# A nanobody against a bacterial cupin domain

The surface that the binder covers is a stretch of β-strands and their flanking loops, where a few aromatic and aliphatic side chains lie among many glutamates, asparagines and glutamines. It belongs to a bacterial cupin type-2 domain-containing protein.

Target sequence: MNIFENLPHIEQNSEYFHTLFQKENIEIVKILSNDLQNGEWYNQSEDEWVVLLEGEAQLEFTESARELKKGDYLFIPAYTKHRVSRTSSNALWLAVHFKPSSG

The binder is a nanobody (VHH) of 122 residues, with binding loops CDR1, CDR2 and CDR3.

Starting sequence: QVQLQESGGGLVQAGGSLRLSCAASGNLSSYRAAGWYRQAPGKERELVAGIIGGSSTDYADSVKGRFTISRDNAKNTVYLQMNSLKPEDTAVYYCAVSPFVSALYNGDNLYWGQGTQVTVSS

Backbone model:
């Protein structure tokens, strides 16, 4: 399988999610975003490691923002309020979510 | 833990419409995935409609074009608009949420509501 293959056409200002792997407390998801504007705020209970594989994006935090280009990655700790405030038309992400094991 | 309460079920004639609501006690924005499931007597519970984030939706083939899922994080509510109802849509409908996208399809890591009965008469 190849992360860059079988990408659907999606509407402008929308996202598409596809789970690549899930076991126990770990989930790996590929995400396609098309000219997303003012994405939903998340304050999730899981840790997240995410990389932008294609395109450009802005991640917004409560008091800051970070611009991302192809190949940029970051770790977002649990309970860190964030959103994708905008993306290019071809943004492709790989995200790894880690749910607390004691839950 | 999040608590979910469904409402809007009832008895309706074939061809009619119902709108189900699922009120969450917590912050719905903590749950990337939300869905509506149904279970008819003697059948397994099945995913009817799922929504990931604000706009990424998926529907069972049997309801595509007739049902619409949506969510309003400001109101902590997930909705299912059911149009053109058929007797075979009769079931208990359950709302569920999860931080995991995969939960909609594998049934793991879901927080469930109590269910609401929908009965479609001919």

Every structure and effect described here is computed, not measured. Residues are numbered sequentially along each chain, without an antibody scheme. Each step alters the best design so far, called the reference, and is judged against it. The first reference is the starting design, which has no reliable placement on the target.

## 1. Position 30

With S to L at position 30, in CDR1, predicted binding is about unchanged relative to the reference. A small hydroxyl side chain gives way to a hydrophobic one, but neither version settles on the target, and serine stays.

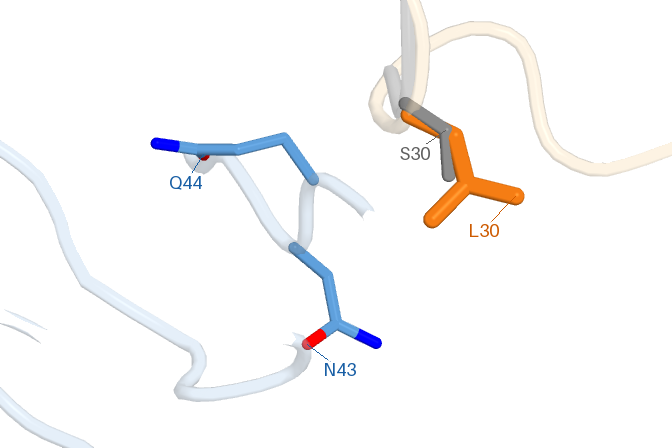
S to L at position 30 is shown near target N43 and Q44, with the old side chain gray, the new one orange and target residues blue. These views use one predicted model apiece and draw its polar contacts as dashes; a bond that most other predictions lack is treated as absent in the text.

## 2. Positions 54 and 100

Once G to F at position 54 (CDR2) and F to L at position 100 (CDR3) are introduced, the predicted interaction weakens. One loop gains an aromatic ring while another loses one. Without a dependable pose, the cost cannot be traced to either.

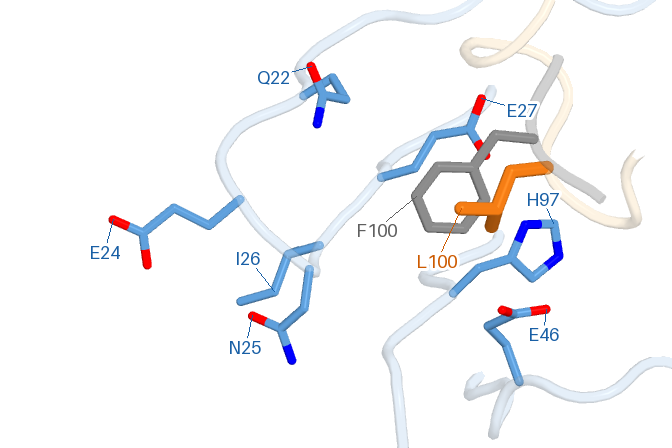
F to L at position 100 is shown with target residues including Q22, E27 and H97.

## 3. Positions 56 and 100

Consider S to K at position 56 (CDR2) with F to L at position 100, a pair expected to worsen binding. Leucine is again involved, but so is a new positive charge, and the uncertain placement offers no contacts to interpret.

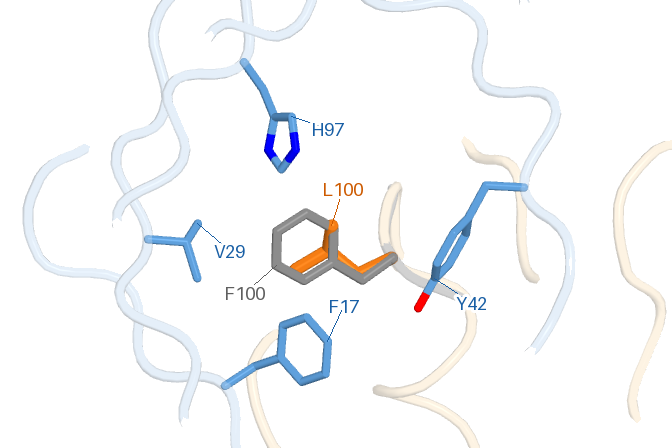
F to L at position 100 appears near target F17, V29, Y42 and H97, with the old binder laid onto the new pose.

## 4. Positions 32 and 109

For R to S at position 32 (CDR1) and N to E at position 109 (CDR3), the prediction is weaker binding than the reference. Both replacements make the binder more negative, which may suit an acidic surface poorly, though no trustworthy pose supports that inference.

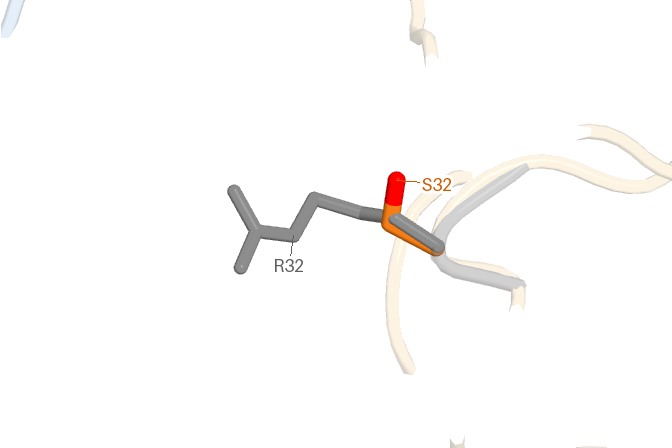
R to S at position 32 is shown with the old binder laid onto the new pose and no target residue close enough to draw.

## 5. Position 102

Once S to P at position 102 is introduced in CDR3, the modelled interaction weakens. Proline removes both a hydroxyl and a backbone NH and restricts the loop. The unsettled complex does not reveal which change matters.

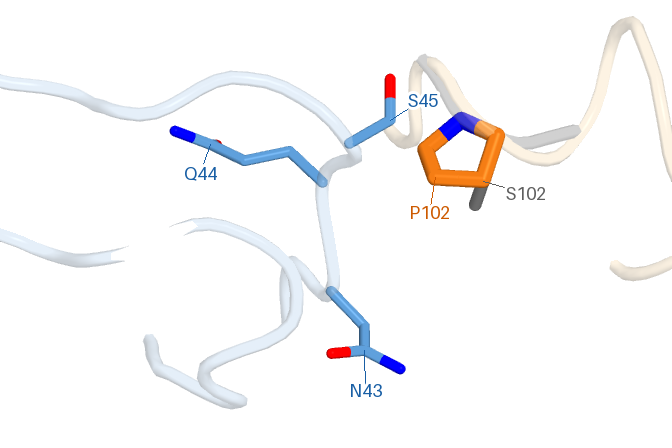
S to P at position 102 appears near target N43, Q44 and S45, with the old binder superimposed on the new pose.

## 6. Positions 100 and 102

Consider F to L at position 100 with S to F at position 102, which together lower predicted binding. The aromatic ring in effect moves two places along CDR3, and the binder still finds no definite seat.

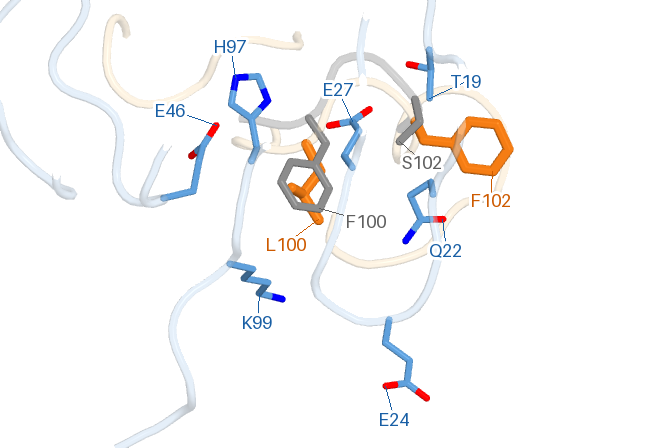
F to L at position 100 and S to F at position 102 are shown with target residues including T19, Q22, E27 and H97.

## 7. Position 100

With F to Y at position 100, computed binding stays about level with the reference. Tyrosine keeps the ring and adds a hydroxyl, which appears tolerated, although its partners cannot be identified. Phenylalanine is retained.

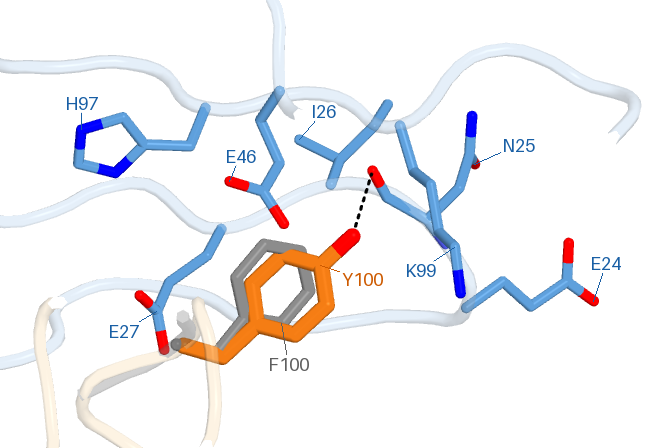
F to Y at position 100 is shown with target residues including N25, I26, E27 and H97.

## 8. Position 109

Once N to V at position 109 is introduced, the predicted interaction weakens. A polar amide in CDR3 becomes a branched hydrocarbon, but the geometry is too uncertain to explain the loss.

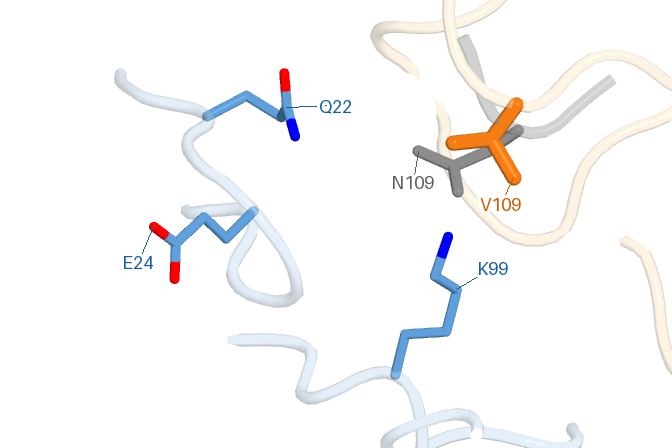
N to V at position 109 is shown near target Q22, E24 and K99.

## 9. Positions 29 and 102

Consider S to A at position 29 (CDR1) with S to D at position 102, a combination predicted to worsen binding. An extra carboxylate could be unwelcome near the target's glutamates, but neither replacement is tested alone and the pose remains doubtful.

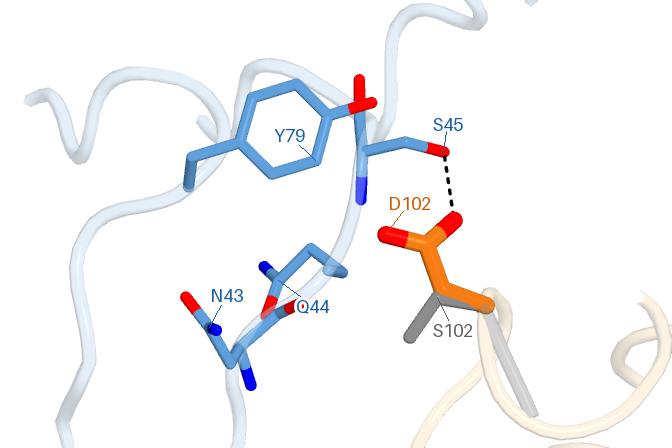
S to D at position 102 appears near target N43, Q44, S45 and Y79, with the old binder laid onto the new pose.

## 10. Positions 102 and 106

For S to L at position 102 and N to G at position 106, modelled binding falls below the reference. CDR3 loses two polar side chains, with no reliable contacts to show the consequences. The starting design remains the reference.

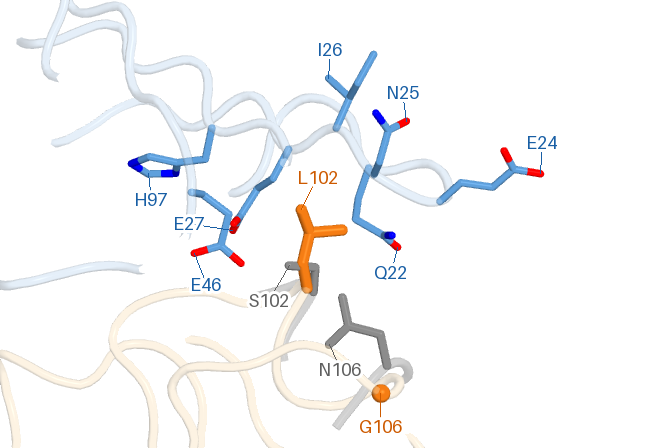
S to L at position 102 and N to G at position 106 appear with target residues including Q22, E27 and H97, the old binder superimposed on the new pose.

## 11. Position 99

Once P to G at position 99 is introduced in CDR3, the predicted interaction strengthens greatly, and this design becomes the reference.

The binder now takes up a well-defined position. G99 itself only grazes target E27, E46 and H97, so its own contacts hardly account for the gain. The likelier cause lies in the backbone. Proline restricts the chain, whereas glycine permits angles unfavorable to other residues and takes up little room. That freedom may let the neighboring CDR3 residues settle against the target.

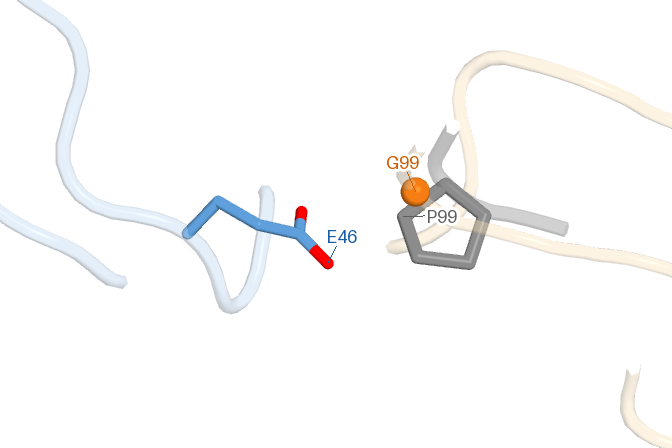
P to G at position 99 is shown beside target E46.

## 12. Positions 27 and 56

Consider N to F at position 27 (CDR1) with S to R at position 56 (CDR2), which together are expected to worsen binding.

Binder S56 hydrogen-bonds to the backbone of target E15 and rests against target F17. Arginine loses the bond and merely skims target E15, Y16 and F17, suggesting that a short donor fits this distance better. Binder N27 only brushes target N43, and phenylalanine finds no lasting partner. Binder V101 also loses its packing with target V29. The pair is discarded.

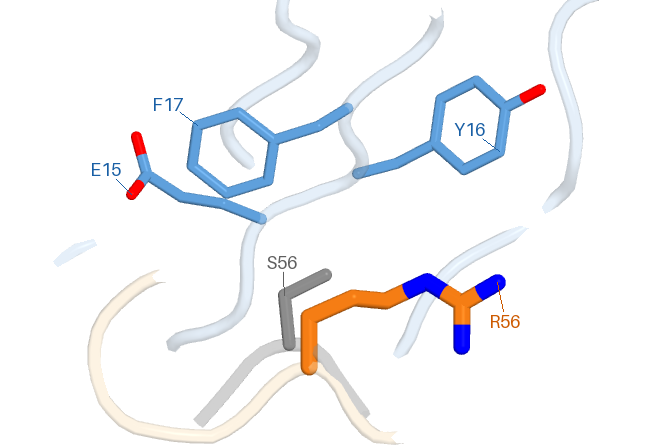
S to R at position 56 is shown with target E15, Y16 and F17.

## 13. Positions 52 and 55

With I to V at position 52 and S to R at position 55, both in CDR2, predicted binding improves, and both are carried into the new reference.

Valine lies against target F17 as isoleucine does. Binder S55 scarcely reaches target N13, whereas arginine hydrogen-bonds to it and to the backbone of target Q37 and N38, packs against S14 and L36, and forms a salt bridge with E40. A long side chain ending in several donors and a positive charge suits this cluster of acceptors. The backbone of binder G54 also gains a bond to target E40.

The improvement comes despite three lost contacts: binder F100 with target E46, binder V101 with target V29, and binder N106 with target Q22. The contacts point toward arginine, but the two replacements are never separated.

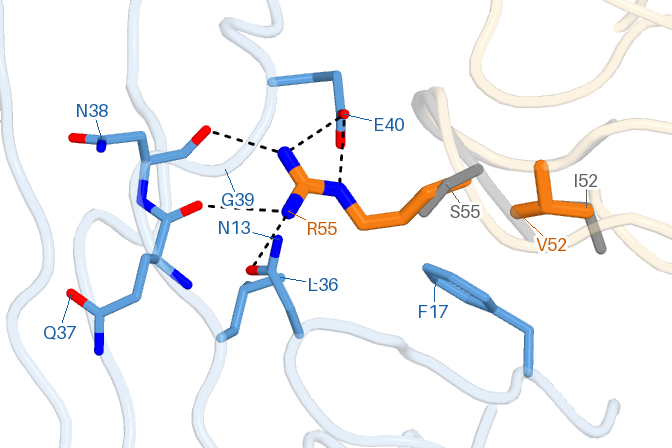
I to V at position 52 and S to R at position 55 are shown with target N13, F17 and L36 through E40.

## 14. Positions 101 and 102

Once V to F at position 101 and S to K at position 102 are introduced in CDR3, the modelled interaction weakens sharply.

Phenylalanine keeps valine's packing with target F17 and its backbone bond to target E27, and adds packing with E27, V29 and H97. Lysine, however, preserves only part of serine's network. Binder S102 bonds through its backbone to target T19 and E27, bonds to E27 again through its hydroxyl, and nestles against T19 and Q22. K102 retains just the T19 packing and the backbone bond to E27.

Farther away, binder R32 parts from target H97, and binder G54 loses its bond to target E40. The added bulk may shift the whole binder, though neither replacement can be blamed alone. The reference stands.

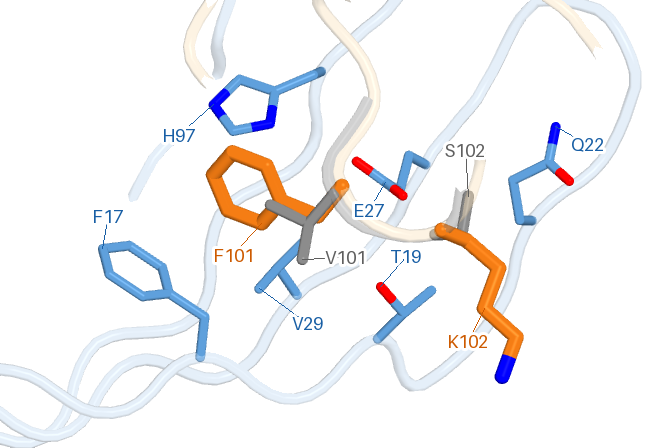
V to F at position 101 and S to K at position 102 are shown with target F17, T19, Q22, E27, V29 and H97.

## 15. Position 106

Consider N to S at position 106, which leaves predicted binding about where it is. In the reference this CDR3 asparagine makes only glancing contact with target Q22, and the shorter serine has no steady partner. Little seems to be at stake, and asparagine stays.

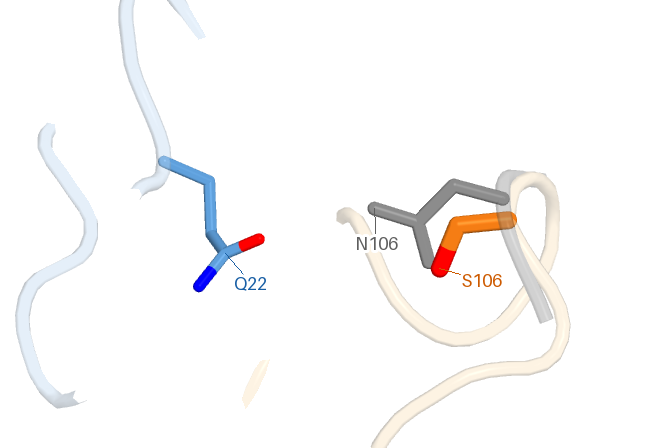
N to S at position 106 is shown near target Q22.

## 16. Positions 29 and 30

For S to T at position 29 and S to R at position 30, both in CDR1, the prediction is improved binding, and the pair joins the reference.

Threonine preserves the backbone-to-backbone hydrogen bond with target N43 and, with its extra methyl group, adds packing against target Y42. Arginine keeps serine's bond to the N43 backbone while also lying against target N43 and Y79. Both thus add contact without giving up a bond, which plausibly explains their joint gain. Elsewhere, binder V101 regains target V29, and binder N106 again bonds to target Q22.

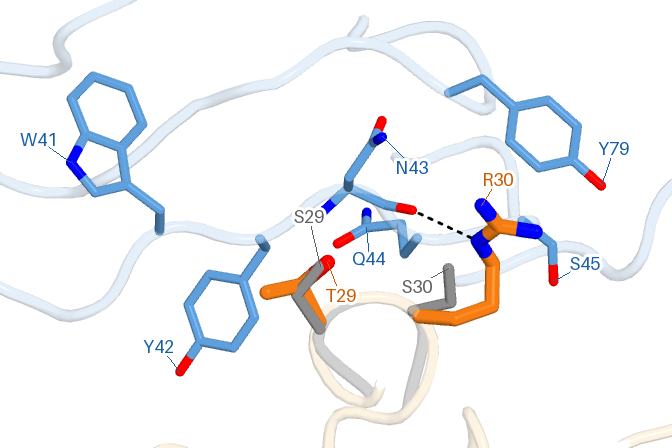
S to T at position 29 and S to R at position 30 are shown with target W41 through S45 and Y79.

## 17. Position 99

Once G to L at position 99 is introduced, the computed interaction weakens greatly.

Glycine sits just within reach of target E27 and E46. Leucine instead packs against target K99, which also gains a hydrogen bond with binder N109. Losses, however, spread across two loops: binder R30 gives up its bond to the target N43 backbone, binder R32 leaves target Y42, and binder F100 leaves target H97. Since proline and leucine both fare far worse than glycine, this position probably needs minimal bulk, backbone freedom or both. Glycine is kept.

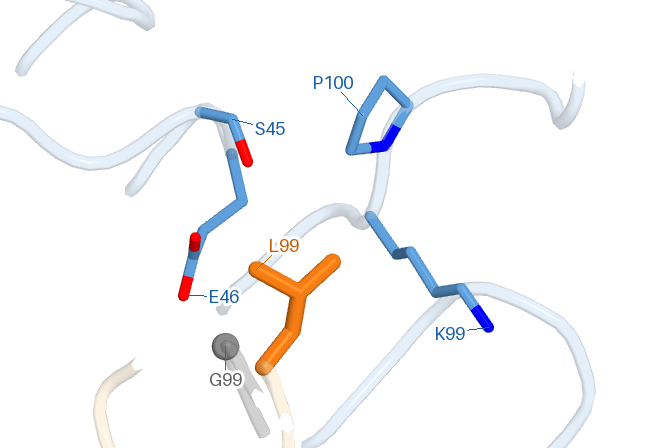
G to L at binder position 99 is shown with target S45, E46, K99 and P100.

## The resulting design

The best design overall is that of step 16, with a confidently modelled interface and far better predicted binding than the start. It carries S to T at position 29, S to R at positions 30 and 55, I to V at position 52, and P to G at position 99.

Final sequence: QVQLQESGGGLVQAGGSLRLSCAASGNLTRYRAAGWYRQAPGKERELVAGIVGGRSTDYADSVKGRFTISRDNAKNTVYLQMNSLKPEDTAVYYCAVSGFVSALYNGDNLYWGQGTQVTVSS

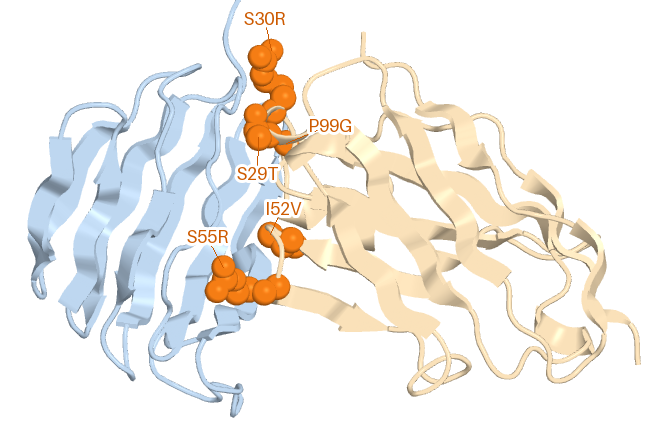
The whole final complex is shown with the target pale blue, the binder pale orange and the side chains that differ from the start as orange spheres.

## What the target wants from a binder

In CDR3, the predictions favor glycine at position 99, followed by an aromatic residue and two compact ones. Binder F100 lies against target Q22, N25, I26, E27, H97 and K99. Binder V101 covers target F17 and V29, while binder S102 ties the loop to target T19 and E27 through hydrogen bonds.

In CDR2, they favor a long cationic donor at position 55, reaching target E40 and the nearby backbone, with an aliphatic residue at 52 and a short hydroxyl at 56 against target F17. In CDR1, they favor T29 and R30 together along target Y42, N43 and Y79. Binder R32 completes this side, packing with target Y42 and H97, bonding to Q44 and forming a salt bridge with E48.

The predictions disfavor proline or leucine at binder position 99 and bulky residues at 101 and 102 together. On weaker evidence, from uncertain poses or paired replacements, they also discourage replacing S102, placing leucine at 100, arginine at 56 or valine at 109, and making the binder more negative. Larger side chains are favored where they add contact and leave the hydrogen bonds involving either backbone intact.